# Shaping a minibinder against FlgG

The starting design is an 81-residue minibinder that lays two helices along a largely helical face of its target, the flagellar biosynthesis protein FlgG from Rhodospirillaceae.

Target sequence: MAIDALSIGVSALRMNETRVAVAADNIANASNRTPLDPTAKPEGYTGYTPQRVSPVSLERGGVQATRQPVDPAYTAVADGRGGTDAMPNVDLAREFVEMTVASRAYEGAASVIRTADDMQETLLDIIG

Starting binder: KKKKKRRKHRHHSSSSYTPDLIKDFRKRVKEALIPAIPKAKKNQANQKRKNGDEENQEEAEEALEILLEFLLLFLSEPEEA

Modelled complex:
Amino acid sequence: MAIDALSIGVSALRMNETRVAVAADNIANASNRTPLDPTAKPEGYTGYTPQRVSPVSLERGGVQATRQPVDPAYTAVADGRGGTDAMPNVDLAREFVEMTVASRAYEGAASVIRTADDMQETLLDIIG
Amino acid sequence: KKKKKRRKHRHHSSSSYTPDLIKDFRKRVKEALIPAIPKAKKNQANQKRKNGDEENQEEAEEALEILLEFLLLFLSEPEEA
Repeated sequence: MAIDALSIGVSALRMNETRVAVAADNIANASNRTPLDPTAKPEGYTGYTPQRVSPVSLERGGVQATRQPVDPAYTAVADGRGGTDAMPNVDLAREFVEMTVASRAYEGAASVIRTADDMQETLLDIIG
Repeated sequence: KKKKKRRKHRHHSSSSYTPDLIKDFRKRVKEALIPAIPKAKKNQANQKRKNGDEENQEEAEEALEILLEFLLLFLSEPEEA
């Protein structure tokens, strides 16, 4: 009860870590095309499946990040030679916004945690 | 009114997460960005060698620029934010 604000802030930090990490991975793989023809794929290669993070509210407060594959995971594009490539379904503008939003949320959560920590120190000084 | 011993500055193990959590978050973001940047550079170079798909080359270049911009944001240490 007395530490719920601090715990909520910590969970928000952790969720926003995941948002940034997933967005960065999507961005790094945005141009990673693979042939759709299975005979043209390198052995063992399955392509890149972009991920999306959804926050889930915890029953006792705070949030948890869940990862879900983007649907559809890729679009078919011409390879310029009569074949077809799978292009990961990544929108760079959306991923940039996601990282920016997660960074702002991180800064807000860090500020709340810092304030809660200062208030606890003040209370401890007053009590003892 | 008996005063408890003053807590040692932030080495106390049970109560404050703020400095460790912020350092840990920045470390984890850097760890996610560190492999993503070389991967984006490699993808960019590979797209230049393929049959002239300018849209994919431009997207690979944009992806790298976004990751570098964001890494610079996290390399700046906010002390008061």

All structures and binding outcomes here are computed rather than measured.

On binder helix 1, I22 rests on target A110, and F25 lies against target N16, E17 and Y106. In the connecting loop, binder D53 and N56 meet target R33. Helix 2 sets L67 against target A24, I27 and A28, and F70 against target M99.

Each step edits the current lead, the best binder so far, which is initially the starting design.

## The face of helix 2

Step 1. With K3R/F70R applied, binding to the target is predicted to be reduced. Binder K3, in the N-terminal tail, has no steady contact, whereas F70 lies on target M99. The variant cannot be placed confidently. A charge at a nonpolar contact is the likelier cause, though the edits are not separated.

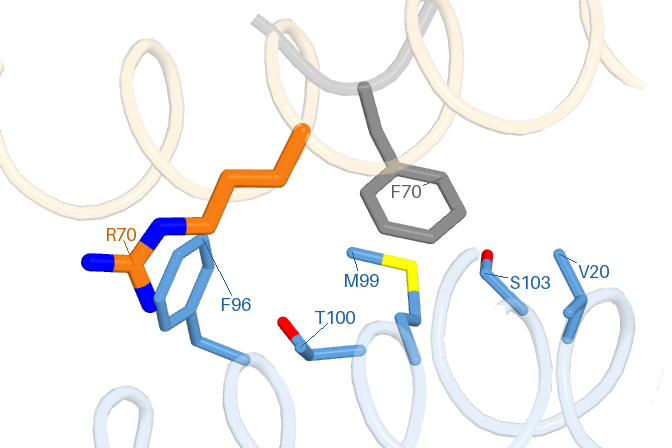
F70R overlaid on the earlier pose, with the old side chain gray, the new one orange and target residues, including F96 and M99, blue. Only one of the repeated predictions is pictured each time, with dashes for its possible hydrogen bonds; the text follows the consensus of the predictions, so the two can differ.

Step 2. The K39Q/F70K variant shows poorer predicted binding. Binder K39 in helix 1 only grazes target D25, A28 and N29, so suspicion again falls on exchanging the F70 ring for a charged chain. No reliable pose emerges to confirm this.

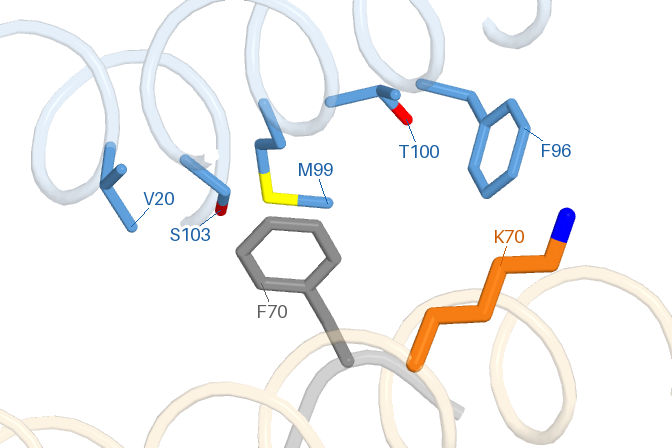
F70K overlaid on the earlier pose, near target F96, M99 and T100.

Step 3. Against the current lead, V29S/E62S/L67Q is modelled to bind far more weakly. In the lead, binder V29 touches target V20, binder E62 touches target L92, and binder L67 covers the patch around target I27. The variant's placement is uncertain, but shorter or more polar side chains plausibly strip packing from both helices.

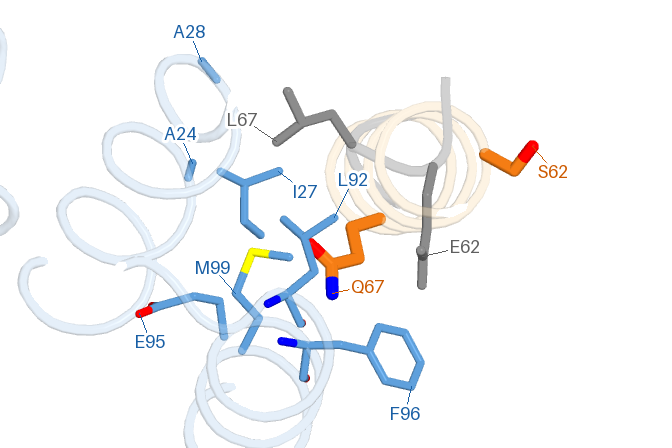
L67Q and E62S overlaid on the earlier pose, near target A24, I27, A28 and L92.

Step 4. The binder receives A40G/A60N/E62M, and the predicted outcome is a decline. Binder A40 and A60 only brush target A28 and S31, respectively, while binder E62 leans on target L92. Glycine and asparagine both favor helices less than alanine does, but without a dependable pose the cause stays open.

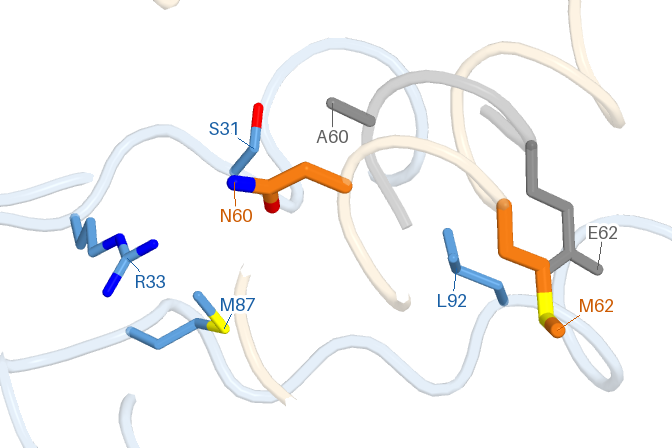
A60N and E62M near target S31, R33, M87 and L92.

## The connecting loop and its flanking helices

Step 5. With the current lead as the baseline, N56D leaves predicted affinity about level. Asparagine packs against target R33, and aspartate forms a salt bridge with it instead. Binder N43 gains contact with target S31, but binder D53 loses its own bridge to R33, suggesting that one ion pair simply replaces another. The edit is not kept.

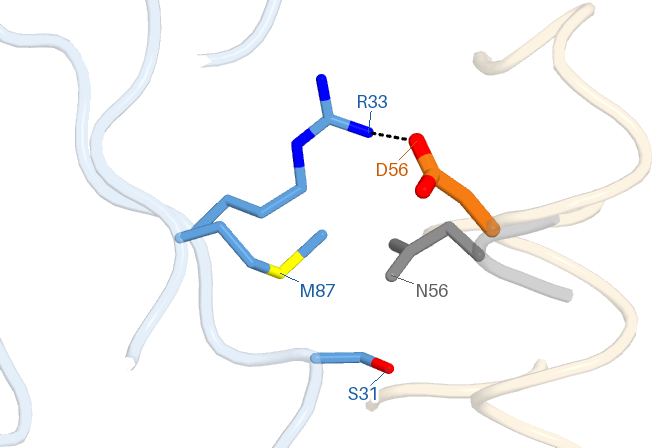
N56D near target S31, R33 and M87.

Step 6. With N43V/D53Y/L67F applied, binding is expected to be greatly reduced. Valine cannot make the hydrogen bond from binder N43 to the backbone of target A28, and tyrosine lacks the charge that pairs binder D53 with target R33. Phenylalanine may also be too bulky for the L67 site. With no trustworthy pose, any of these could be responsible.

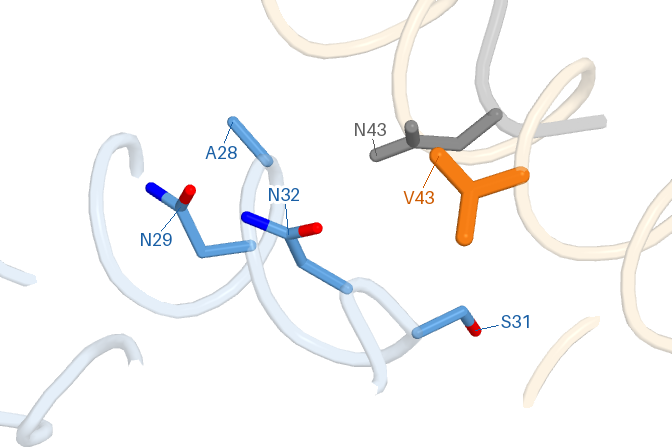
N43V near target A28, N29, S31 and N32.

Step 7. The K3L/N56S variant shows essentially unchanged predicted binding. Binder position 3 still has no steady partner, and S56 exchanges packing on target R33 for a hydrogen bond. Binder Q47 gains packing on target S31, and binder K50 bridges to target D85, yet these contacts bring no clear benefit and the lead stays.

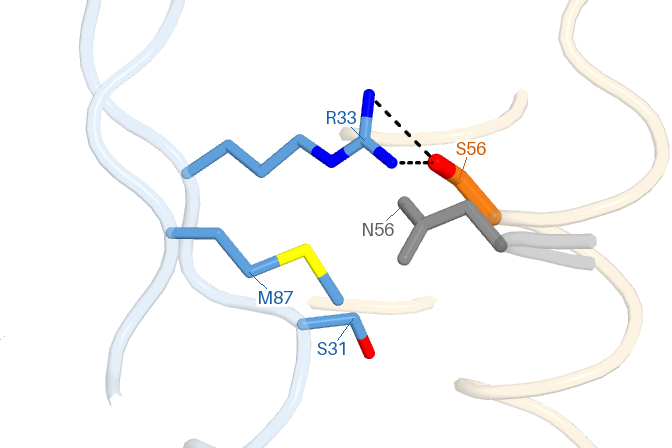
N56S near target S31, R33 and M87.

Step 8. Compared with the current lead, A40S/L67E is predicted to bind far more weakly. Binder A40 makes only glancing contact, while L67 covers nonpolar target A24, I27 and A28, where burying a carboxylate should be costly. No convincing pose is found. The glutamine, phenylalanine and glutamate variants together suggest that both shape and hydrophobicity matter here, although each carries other edits.

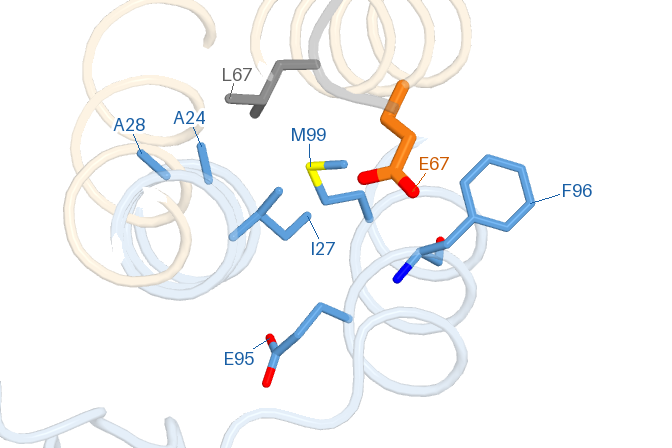
L67E overlaid on the earlier pose, near target A24, I27 and A28.

## Binder position 70 and the chain ends

Step 9. The single edit F70Y is made, and the computed outcome is a steep decline. Tyrosine keeps the ring that meets target M99 and adds only a hydroxyl, yet the complex is no longer modelled with confidence. The site apparently has little tolerance for the added polarity or length.

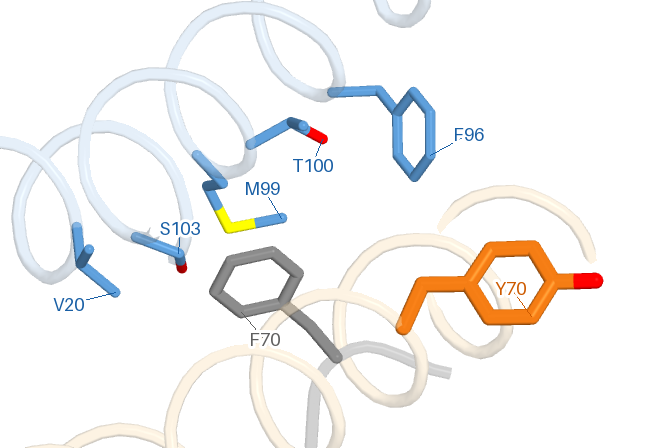
F70Y overlaid on the earlier pose, near target M99, T100 and S103.

Step 10. Relative to the current lead, R7Q/F70E/A81V lowers predicted affinity. Binder R7 and A81 lie in the tails without steady contacts, which points to the charge replacing the ring on target M99. The pose is again uncertain, but this reading fits the other edits at position 70.

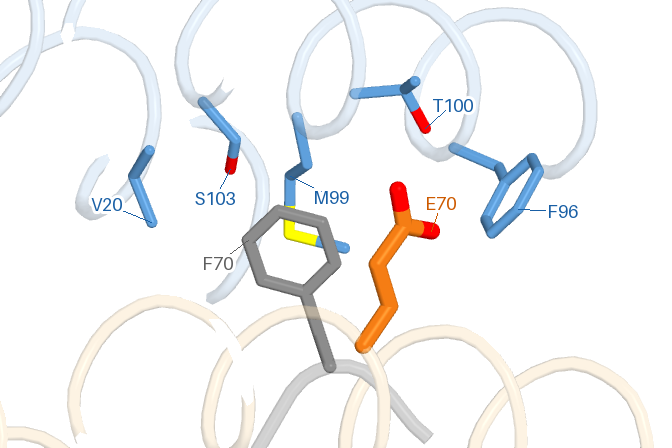
F70E overlaid on the earlier pose, near target V20, F96 and M99.

Step 11. With K3Q applied, binding is predicted to be maintained. Neither lysine nor glutamine holds on to the target from this tail position. The pose shifts without evident benefit, and the starting design remains the current lead.

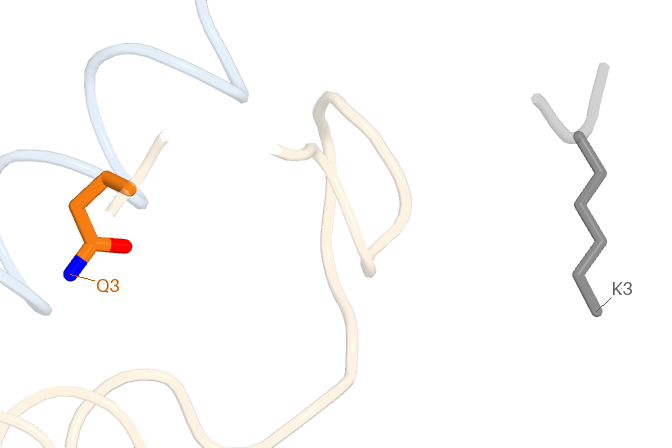
K3Q with the old binder overlaid on the new pose, and no target residue close enough to draw.

## Along helix 1 toward the loop

Step 12. The F25S variant shows far better predicted binding and becomes the current lead. The helix 1 phenylalanine lies against target N16, E17 and Y106, whereas serine hydrogen-bonds to E17 and Y106 and touches target L13. The binder shifts, adding packing from its T18 to target D117 and from its I22 to target I113 and R114. A small hydroxyl plausibly suits these polar partners and lets the helix settle more snugly. An aromatic residue at an interface can therefore be worth replacing.

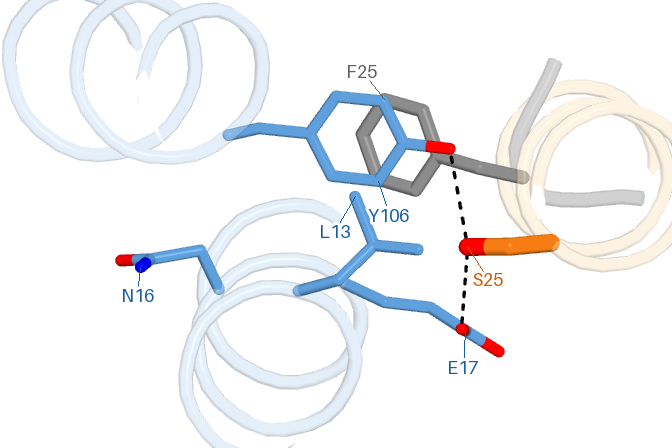
F25S near target L13, N16, E17 and Y106.

Step 13. Against the current lead, N56I/F74I is modelled to bind more weakly. In the loop, I56 still packs against target R33 but lacks the hydrogen bond that N56 makes in this lead. In helix 2, I74 gives up the ring's contacts with target S103 and Y106. Binder S25 also loses its hydrogen bond to Y106, and a new salt bridge from binder D24 to target R14 apparently fails to compensate. Neither edit can be blamed alone.

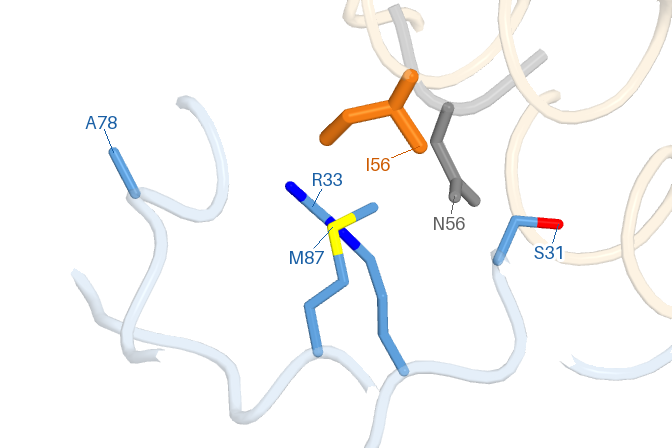
N56I near target S31, R33, A78 and M87.

Step 14. The binder receives S14Q/K50R/A81I, and the predicted outcome is an improvement, so all three edits carry forward. Binder positions 14 and 81 have no steady contact before or after. K50 in helix 1 also has none in the preceding lead, but R50 forms a salt bridge with target D85, despite approaching the like charge of target R81. Binder A40 also settles on target A28. Arginine's longer reach is the most visible explanation, though it is not tested alone.

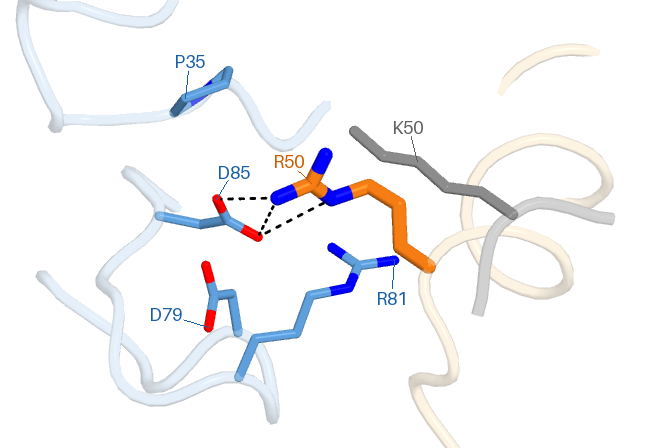
K50R near target P35, D79, R81 and D85.

Step 15. With the current lead as the baseline, A36M keeps predicted affinity about the same. In helix 1, alanine scarcely reaches target A24 and A28, while methionine packs against both and against target D25. The contacts do not explain why this brings no gain, and alanine stays.

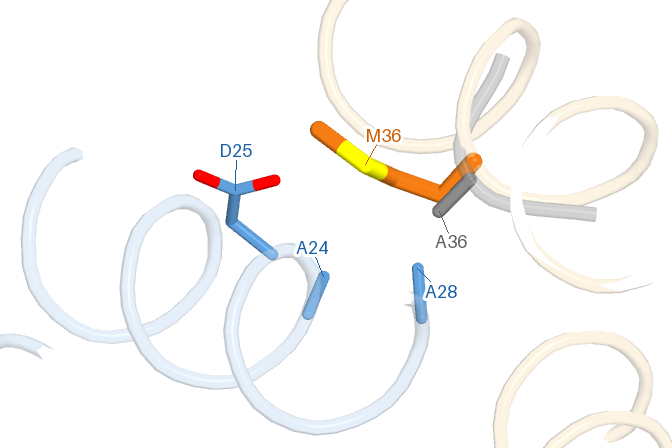
A36M near target A24, D25 and A28.

## The start of helix 1 and the middle of helix 2

Step 16. With I22L/A63I applied, binding is predicted to be enhanced, and both edits join the current lead. Binder L22 retains target A110 and R114 and adds L13 and I113. Binder I63 retains target L92 and adds I27. Fuller coverage of these nonpolar patches seems to outweigh packing lost by binder R26, Q47 and E62, though the share of each edit is unknown.

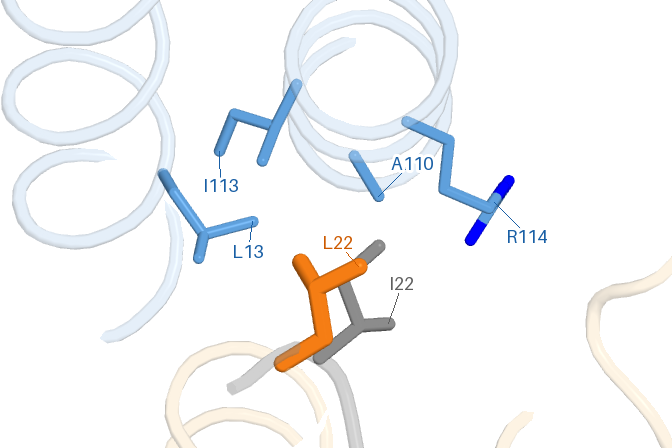
I22L near target L13, A110, I113 and R114.

Step 17. The H11R/T18V/F70K variant shows far poorer predicted binding. Binder position 11 has no steady contact either way. V18 packs against target L6, I113 and D117 but cannot make threonine's hydrogen bond to D117. Binder F70 spans target F96, M99, T100 and S103 in this lead, whereas K70 keeps only M99, and binder I63 loses target L92. Losing the ring fits the earlier declines, and the missing hydrogen bond may add to the cost.

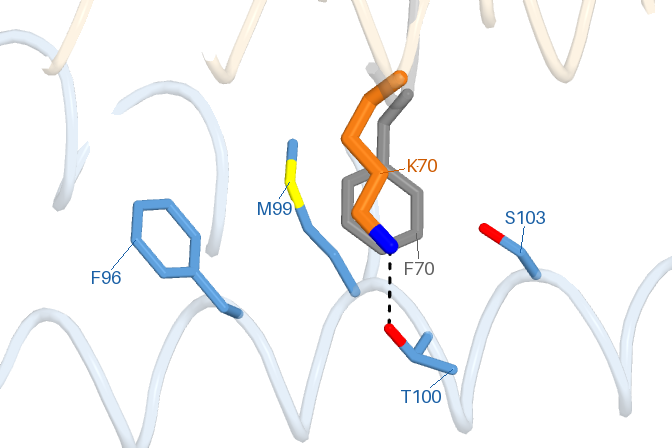
F70K near target F96, M99, T100 and S103.

Step 18. The S15R variant and the current lead are predicted to bind about equally. Serine, just ahead of helix 1, has no steady partner, while arginine packs against target E121 and forms a salt bridge with it. Binder E55 also pairs with target R33. Such peripheral ion pairs may barely repay the cost of shedding water and ordering flexible chains. The edit is not kept.

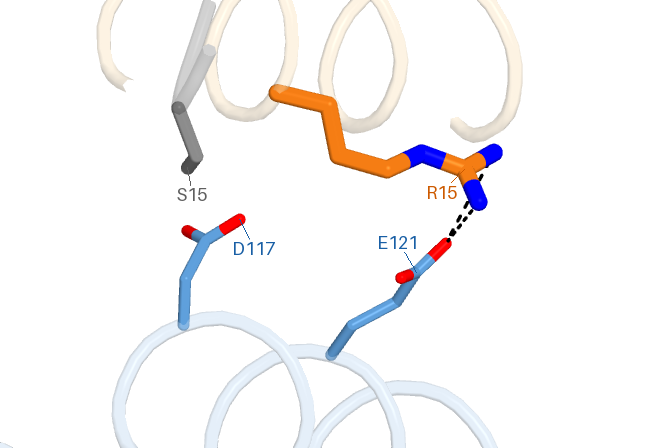
S15R with the old binder overlaid on the new pose, near target D117 and E121.

## The whole interface

The best design is the lead from step 16, which carries S14Q/I22L/F25S/K50R/A63I/A81I. Its interface is modelled with confidence, and it is predicted to bind far better than the start.

Final binder: KKKKKRRKHRHHSQSSYTPDLLKDSRKRVKEALIPAIPKAKKNQANQKRRNGDEENQEEAEEILEILLEFLLLFLSEPEEI

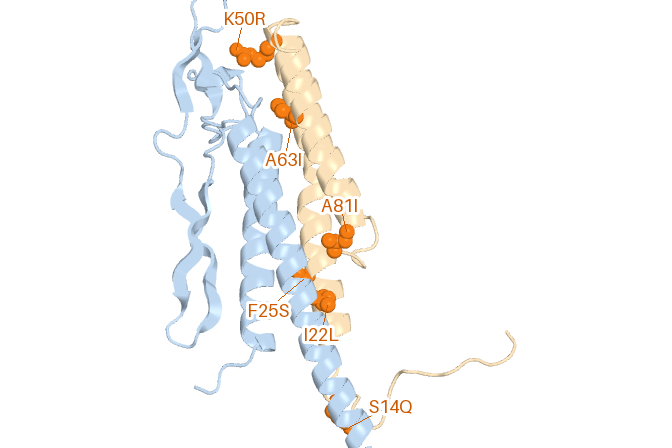
The final complex, with the target pale blue, the binder pale orange and side chains that differ from the start as orange spheres.

On helix 1, the predictions favor a small polar residue at position 25, where serine hydrogen-bonds to target E17 and Y106. Edits made in combination also support leucine at 22 against target L13 and I113, and arginine at 50 opposite target D85. They suggest keeping the hydrogen bonds from binder T18 to target D117 and from binder N43 to the backbone of target A28.

On helix 2, they favor a closely fitted nonpolar stripe: I63 on target I27 and L92, L67 on target A24, I27 and A28, F70 on target F96 and M99, and F74 on target S103 and Y106. They argue against a charge or even an added hydroxyl at binder position 70 and, less directly, against polar or bulkier residues at 67. Extra salt bridges from the binder's loops offer little predicted gain.